The surface covered by this nanobody was a patch of β-strands, with an adjoining loop and part of a helix, on an autotransporter outer membrane beta-barrel domain-containing protein from Enterobacteriaceae. All structures and outcomes here were computed by a structure prediction model, and none was tested experimentally.

The target sequence, possibly one domain of the protein: APANVANLQADTLSARQDAVRLSENDKGGVWIQYFGGKQKHTTAGNASYDLDVNGVMLGGDTRFMTEDGSWLAGVEMSSAKGDMTTMQSKGDTEGYSFHAYLSRQYN

The starting nanobody: DVQLVESGGGLVQPGGSLRLSCAASGRTSTAPVMGWFRQAPGKAREFVVAITKDGLSIDAVSLEGRFTISRDNAKNTVYLQINSLRPEDTAVYYCASYKNGPNIRLDRVESVEYWGQGTLVTVSS

Folding the sequences together gives this model.
């Protein structure tokens, strides 16, 4: 369950980086992105659980151009809450993240 | 039936502090994200800070942490604490209620659905 929340956080950051990267005129900025959803997971041995994740990520970045592409530099922070239910139990988890990022795009 | 009403502006000396308030009514009282922008004479309106309903906030890096936003959901009011005021902080300060959506460019005026009328802050020598 914590790994699934971390994967959603990473996917959200990757989606932000892709959105800036794919737009020729985007210089970055201050952004917010909500993420989450309901997931069903089955483990080995046929055990299963439901995971309901709700989260928000805030960040700021800037893009600067070079002769052969661009760089994107930024930071993000996020808060997420996951509620997990199995056939026999119910639990919840909370997670915060901070991530600095630097990515390179070539023409 | 939708209003954002700012108050608390005025004349202050450099190094001083000021607290602005923004009372929200109608749909703006439940907005997921609220914030502040400012507009100095002859300049474009610029992002200052934003806050979510759950209290998570982010500010413009150039403001060096001197601007702190808070939100009282019971009073439907957003506050802006401005510390260590400088003459370049002189501007009309606008409360903003952002459009709903799963991703929002917080530093873009196009992302704002409702604006207040503004309150003037003057920092004089």
């Amino acid at each position: 369950a914590p790994a699934n929340v971390a994967n959603l956080q990473a996917d959200t950051l990757s989606a932000r980086q892709d959105a800036v990267r794919l737009s020729e005129n985007d210089k970055g900025g201050v952004w917010i992105q909500y993420f989450g959803g309901k997931q069903k997971h089955t483990t080995a041995g046929n055990a299963s659980y439901d995971l309901d994740v709700n989260g928000v990520m805030l960040g700021g970045d800037t893009r600067f151009m070079t002769e052969d592409g661009s760089w994107l530099a930024g930071v993000e922070m996020s808060s997420a809450k996951g509620d997990m239910t199995t056939m026999q139990s119910k639990g919840d988890t909370e997670g915060y993240s901070f991530h600095a990022y630097l990515s390179r795009q070539y023409n | 039936d939708v209003q954002l009403v700012e108050s608390g502006g005025g004349l202050v000396q450099p190094g001083g502090s000021l607290r602005l308030s923004c009372a929200a009514s109608g749909r703006t009282s439940t907005a997921p994200v609220m914030g502040w922008f400012r507009q100095a004479p002859g300049k474009a309106r610029e992002f200052v800070v934003a806050i979510t309903k759950d209290g998570l906030s982010i500010d413009a890096v150039s403001l060096e942490g001197r601007f702190t936003i808070s939100r009282d959901n019971a009073k439907n009011t957003v506050y802006l604490q401005i510390n260590s005021l400088r003459p370049e902080d002189t501007a009309v300060y606008y409360c903003a209620s952002y459009k709903n959506g799963p991703n929002i460019r917080l530093d873009r005026v196009e992302s704002v659905e409702y604006w207040g009328q503004g309150t003037l802050v003057t920092v004089s020598s």

Numbering runs sequentially along each chain and follows no antibody scheme. In the starting complex, the binder's CDR3 ran along the target strand carrying Val30 to Tyr34, making backbone hydrogen bonds to it. CDR2 lay over the target's Val30, Leu58 and Gly59, and framework residue Phe47 also met Val30. Each variant was compared with the parent sequence, meaning the best design up to that point, and its mutations were dropped unless stated otherwise.

With isoleucine in place of Val33 in CDR1 and proline in place of Leu56 in CDR2, predicted affinity fell. Val33 had only grazed the target's Ile32 and Tyr34, while Leu56 had rested on the target's Leu58. The model could not place this variant reliably. Proline removes much of leucine's reach and constrains the backbone, but either mutation could have been responsible.

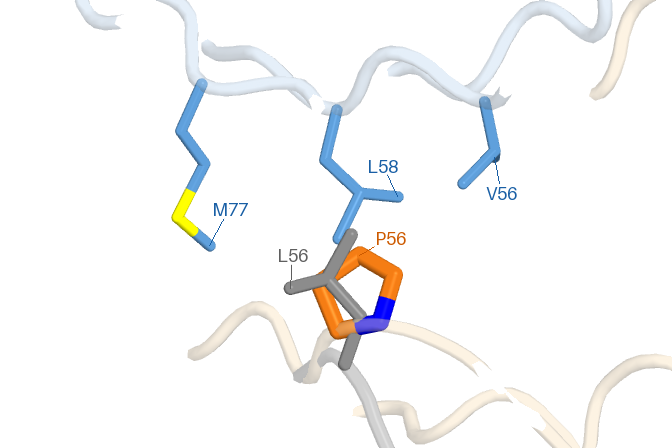
Proline in place of Leu56, overlaid on the parent's pose near target Val56, Leu58 and Met77, with the old side chain gray, the new one orange and target residues blue. Only one of the repeated predictions is pictured each time, with dashes for its possible hydrogen bonds; some don't hold up in repeat predictions, and the text doesn't count them.

Methionine in place of Ile58 in CDR2, together with tyrosine in place of Arg105 in CDR3, was strongly favored by the calculation. Met58 kept isoleucine's contacts with the target's Val30 and Gly59 and also reached its Leu58. Arg105 had formed a salt bridge with the target's Asp26, but close to the like charge of its Arg16. Tyr105 hydrogen-bonded to both and lay against them and against Gly28, Gly29 and Trp31, while the binder's Leu106 lost contact with Trp31. A neutral ring with a hydroxyl plausibly suited this site of mixed charge, although the gain could not be divided between the mutations. Both entered the parent sequence.

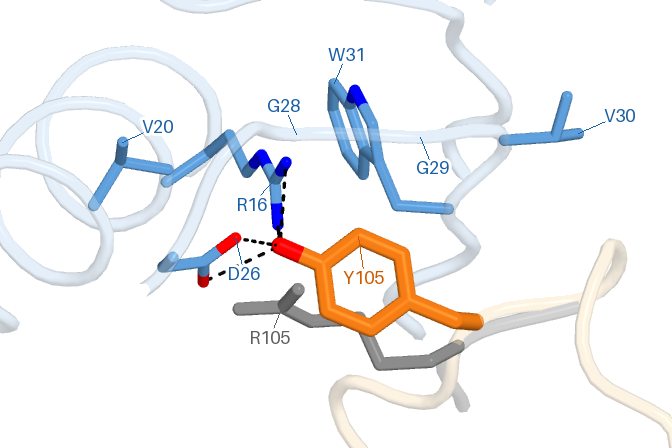
Tyrosine in place of Arg105, with target Arg16, Asp26, Gly28, Gly29 and Trp31.

Histidine in place of Tyr105 made the nanobody less likely to bind, by the model. The binder docked differently, with His105 against the target's Ala10 and Leu13 and hydrogen-bonded to Ser14 and Gln17. The shorter ring may have been unable to link Arg16 and Asp26 while also covering Trp31.

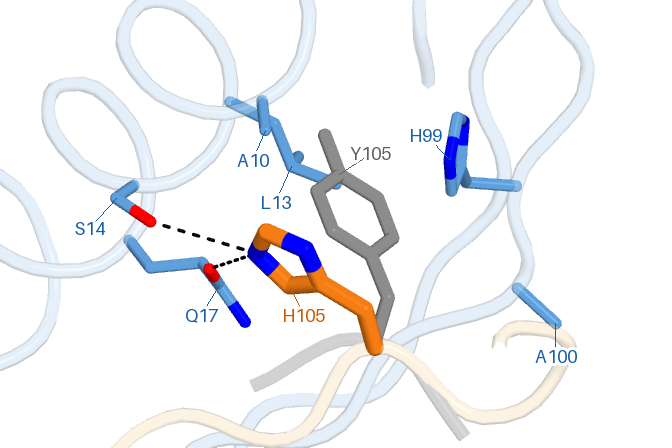
Histidine in place of Tyr105, with the parent overlaid on the variant's pose near target Ala10, Leu13, Ser14 and Gln17.

A CDR3 variant carrying tyrosine in place of Gly101 and isoleucine in place of Asp107 was disfavored by the calculation. Gly101 had brushed the target's Tyr34, and the much larger tyrosine found no lasting partner. Asp107 had sat against the target's Gly29 and Val30 and hydrogen-bonded to the Val30 backbone, a bond that an isoleucine side chain cannot make. In the changed binding mode, Ile107 lay on the target's Phe98 and His99. The effects of the two mutations could not be separated.

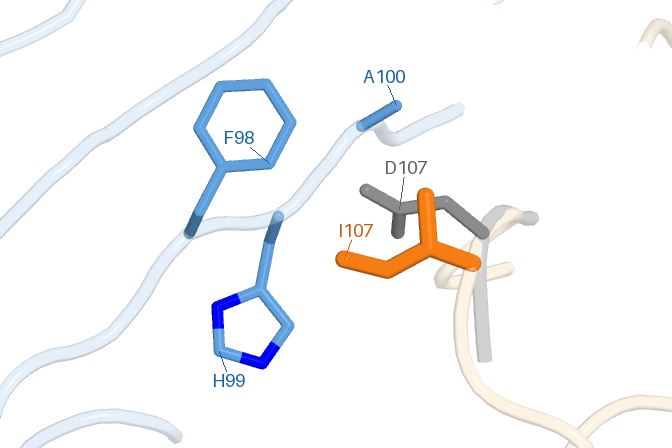
Isoleucine in place of Asp107, with the parent overlaid on the variant's pose near target Phe98, His99 and Ala100.

Phenylalanine in place of Asp107, as a single mutation, was expected to hurt binding. The nanobody again settled differently, with the ring against the target's Phe98, His99 and Ala100. The added nonpolar surface apparently did not make up for aspartate's hold on the Val30 backbone.

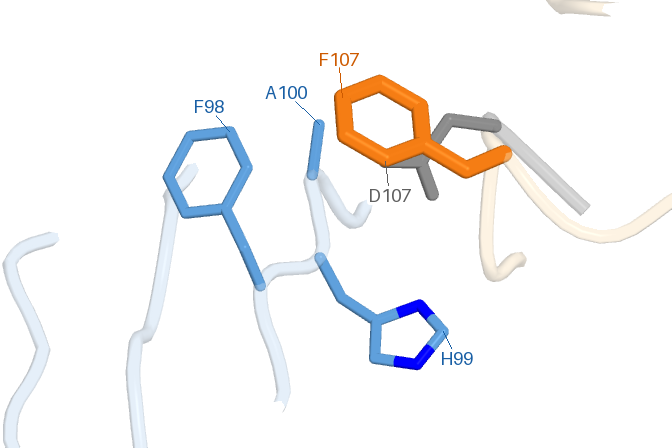
Phenylalanine in place of Asp107, with the parent overlaid on the variant's pose beside target Phe98, His99 and Ala100.

When CDR2 carried glycine in place of both Asp54 and Met58, predicted affinity fell sharply. Asp54 had made only glancing contact with the target's Val56, and Gly54 made none that persisted. Gly58 only skimmed the target's Leu58, leaving the patch under methionine largely uncovered. The binder slid, so that its Leu56 lost the target's Ser78 and its Tyr105 lost Asp26 and Gly28. The missing methionine was a likely cause, though a pair of glycines could also have loosened the loop.

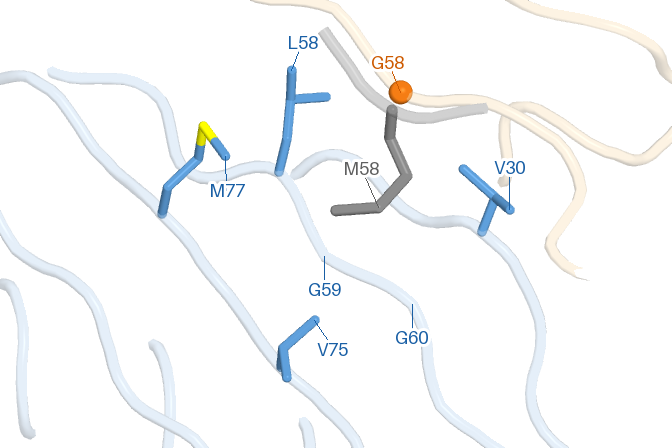
Glycine in place of Met58, with target Val30, Leu58, Gly59 and Met77.

Asparagine in place of Asp107 lowered predicted affinity. The binder took up another position, where Asn107 touched the target's His99 and hydrogen-bonded to the backbone of Phe98 and Ala100. Asparagine is nearly the same size as aspartate, so the result suggested that the original site at Val30 depended on the carboxylate, a charged and strong hydrogen-bond acceptor.

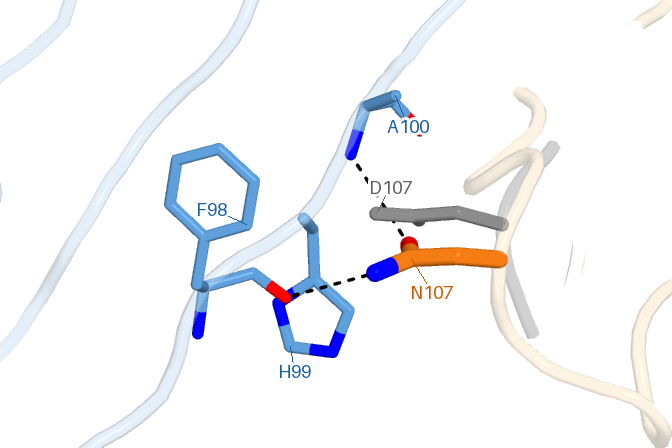
Asparagine in place of Asp107, with the parent overlaid on the variant's pose near target Phe98, His99 and Ala100.

Aspartate in place of Thr52, in CDR2, left the nanobody much less likely to bind, by the model. Thr52 had been in light contact with the target's Ile32, Val56 and Leu58, and the variant gave no dependable complex. A charge would be costly to bury among these nonpolar side chains, which may have contributed.

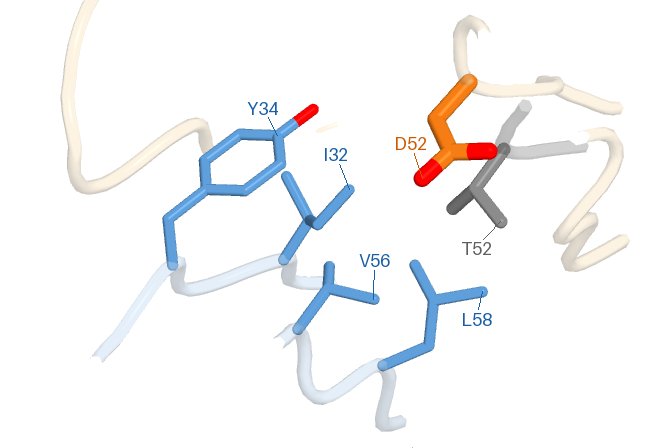
Aspartate in place of Thr52, with target Ile32, Tyr34, Val56 and Leu58.

Leucine in place of Thr52 was strongly disfavored by the calculation. Its docking was also uncertain, even though leucine matched the nonpolar character of the target's Ile32, Val56 and Leu58. Charge therefore could not account for both results at this position. Threonine's compact shape may have fitted a tight space or supported CDR2, but its faint contacts did not settle the question.

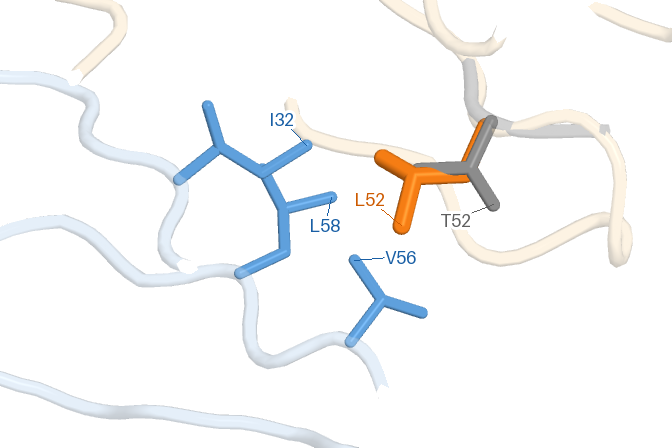
Leucine in place of Thr52, overlaid on the parent's pose near target Ile32, Val56 and Leu58.

With valine in place of Leu56, predicted affinity dropped steeply. In the parent sequence, this leucine lay against the target's Met77 and Ser78, whereas the variant could not be positioned with confidence. Valine is shorter and branches next to the backbone, so it may have fallen short of that strand or altered the loop.

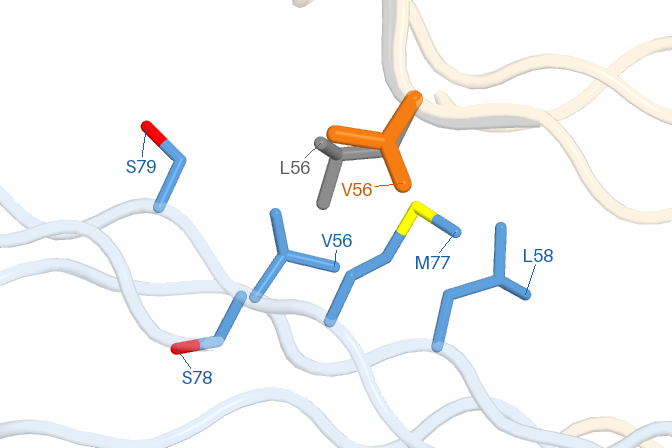
Valine in place of Leu56, overlaid on the parent's pose near target Leu58, Met77, Ser78 and Ser79.

Serine in place of Met58, combined with asparagine in place of Asp107, was expected to hurt binding badly. No reliable complex emerged. These mutations removed both methionine's cover of the target's Val30, Leu58 and Gly59 and the carboxylate at the Val30 backbone. Asn107 alone had cost less, which suggested that the small, polar Ser58 added to the loss.

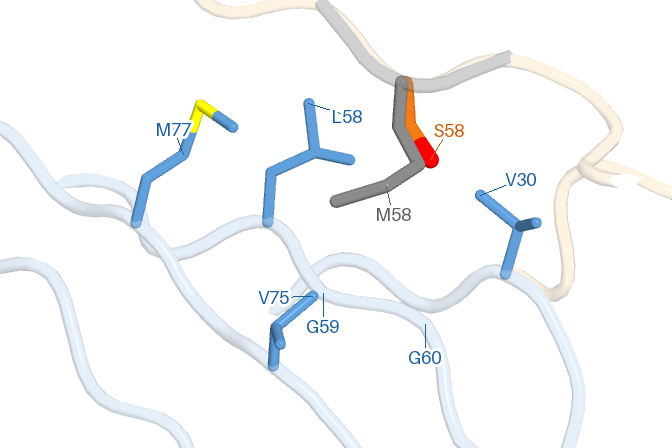
Serine in place of Met58, overlaid on the parent's pose near target Val30, Leu58 and Gly59.

Tyrosine in place of Leu56 brought a large fall in predicted affinity. The binder shifted, and the position exchanged the target's Met77 and Ser78 for Val56 and Ser79, with a hydrogen bond to Ser79. That new bond did not compensate. Together with the valine result, this pointed to a site that suited leucine's particular size and shape.

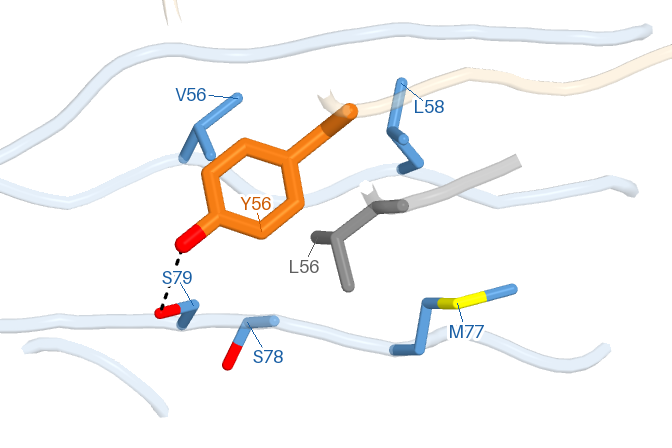
Tyrosine in place of Leu56, with target Val56, Met77, Ser78 and Ser79.

The variant with serine in place of Asp107 was less likely to bind, by the model. It adopted another binding mode, with Ser107 hydrogen-bonded to the backbone of the target's Ala100 and away from Gly29 and Val30. Like asparagine, serine is polar but neutral, which supported the inference that polarity alone was not enough here.

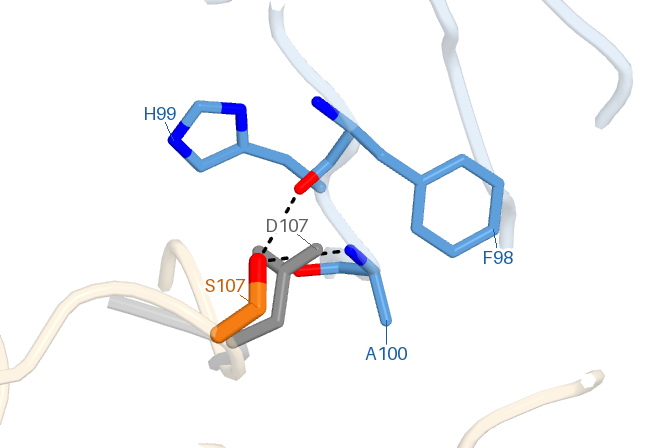
Serine in place of Asp107, with the parent overlaid on the variant's pose near target Phe98, His99 and Ala100.

Valine in place of Ile104, in CDR3, left predicted affinity about the same. Ile104 had leaned on the target's Ile32 and paired with it backbone to backbone. Val104 made the same kinds of contact with Tyr34, further along the strand. Backbone pairing does not require a particular side chain, which may explain the tolerance. The parent sequence kept isoleucine.

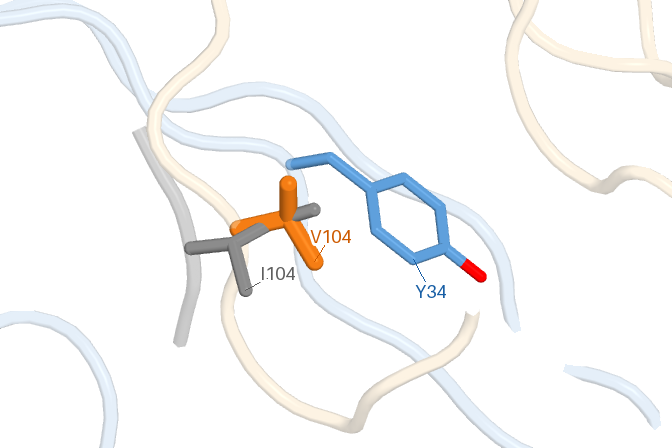
Valine in place of Ile104, with the parent overlaid on the variant's pose beside target Tyr34.

The calculation was run with glycine in place of Arg108, in CDR3, and it disfavored the mutation. Arg108 had hydrogen-bonded to the backbone of the target's Gly28. Gly108 had no consistent contact, and the binder docked in another way. Losing that bond, or making the loop more flexible, may have weakened the hold on this end of the strand.

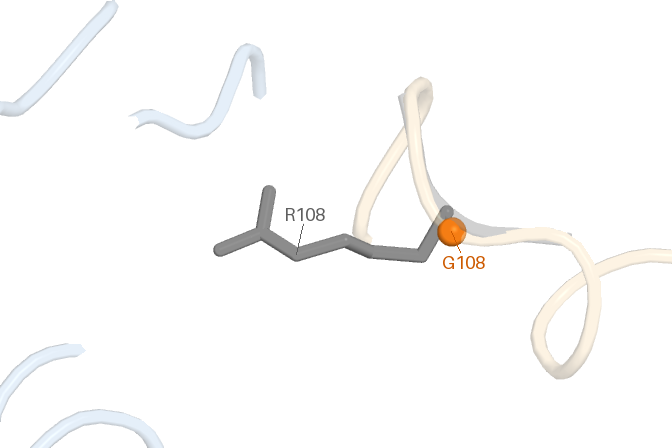
Glycine in place of Arg108, with the parent overlaid on the variant's pose and no target residue near enough to draw.

With lysine in place of Pro32, in CDR1, predicted affinity rose. Proline had only just reached the target's Tyr34, whereas lysine lay against it. Lysine's long side chain can run along an aromatic ring while its charge stays exposed to water, and removing proline may also have freed the loop. Lys32 joined the parent sequence.

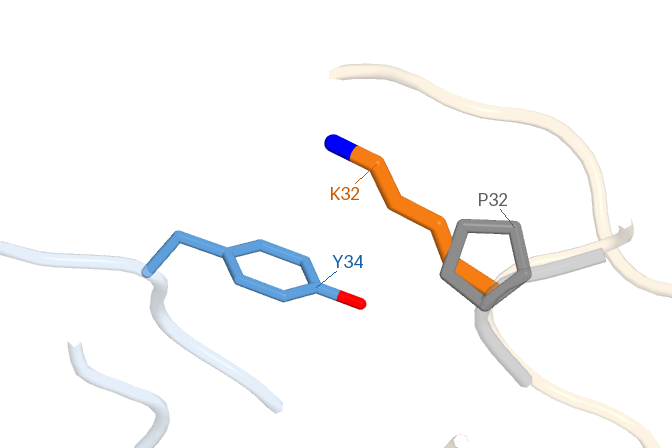
Lysine in place of Pro32, with target Tyr34.

Methionine in place of Lys32, along with tryptophan in place of Asp107, made binding far less likely, by the model. Lys32 had rested on the target's Tyr34 and Asp107 on its Gly29 and Val30, but the variant had no trustworthy placement. Tryptophan is bulky and lacks the carboxylate, so the loss was consistent with the other mutations at 107. The effect of Met32 alone remained unknown.

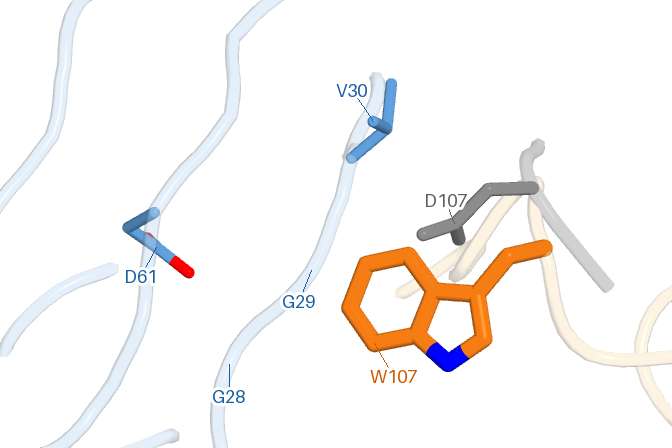
Tryptophan in place of Asp107, with target Gly28, Gly29, Val30 and Asp61.

Tyrosine in place of Met58 was expected to hurt binding severely. The ring kept contact with the target's Val30 but not with its Leu58 or Gly59. The binder's Phe47 came off Val30, and its Asp54 and Leu56 came off the target's Val56. Backbone hydrogen bonds gained from binder Lys32 to Tyr34 and from binder Ile104 to Ile32 did not offset this. The rigid ring probably could not settle into the space that flexible methionine had filled.

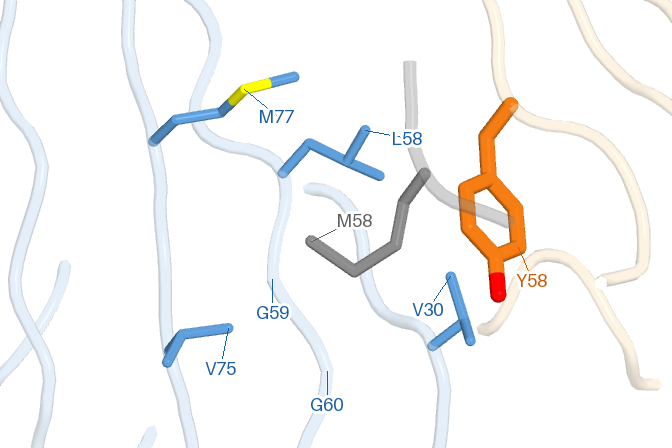
Tyrosine in place of Met58, with target Val30, Leu58, Gly59 and Met77.

Leucine in place of Ile104 was favored by the calculation. In the parent sequence containing Lys32, isoleucine had touched the target's Ile32 without a backbone hydrogen bond, and Leu104 paired with it through the backbone. The binder's Pro102 also gained a backbone bond to Tyr34 and its Asn103 met the target's Gln33, while its Leu56 lost the target's Val56. Moving the side-chain branch away from the backbone may have let CDR3 lie closer along the strand. Leu104 was kept.

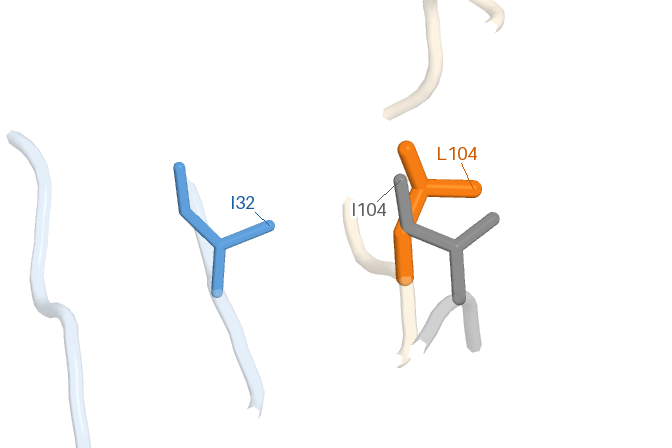
Leucine in place of Ile104, with target Ile32.

This variant was the best design overall, differing from the start by Lys32, Met58, Leu104 and Tyr105. Its predicted affinity was far higher than that of the starting nanobody, and its interface was modelled with confidence.

The final sequence: DVQLVESGGGLVQPGGSLRLSCAASGRTSTAKVMGWFRQAPGKAREFVVAITKDGLSMDAVSLEGRFTISRDNAKNTVYLQINSLRPEDTAVYYCASYKNGPNLYLDRVESVEYWGQGTLVTVSS

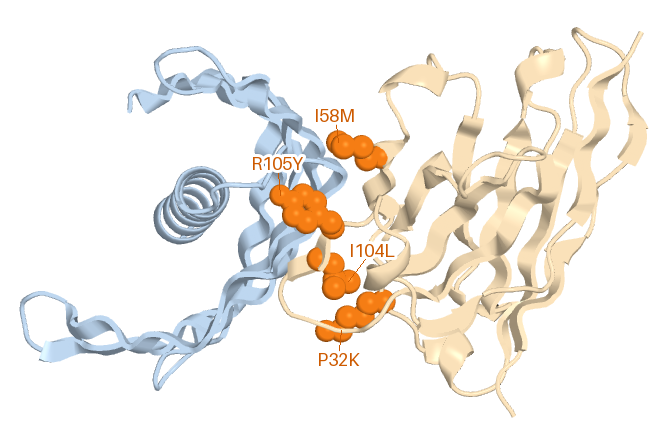
The whole final complex, with the target pale blue, the binder pale orange and the side chains that differ from the start as orange spheres.

On this target, the predictions favored a CDR3 paired with the exposed strand, through backbone bonds from binder Pro102, Leu104 and Leu106 to target Tyr34, Ile32 and Val30. At one end, they favored tyrosine at 105 between the target's Arg16 and Asp26, aspartate at 107 against the Val30 backbone, and arginine at 108 reaching Gly28. At the other, they favored lysine at 32 against the target's Tyr34. The neighboring nonpolar surface was best served by flexible methionine at 58, over target Val30, Leu58 and Gly59 with Phe47 alongside, and by leucine at 56, over target Leu58 and Met77 to Ser79.

The predictions argued against neutral replacements for the binder's Asp107, histidine at 105, glycine at 108, and valine or tyrosine at 56. They also disfavored tyrosine at 58 and, less certainly because those mutations came in pairs, very small residues there. Thr52 tolerated neither aspartate nor leucine despite its light contacts, so the calculations favored leaving it in place.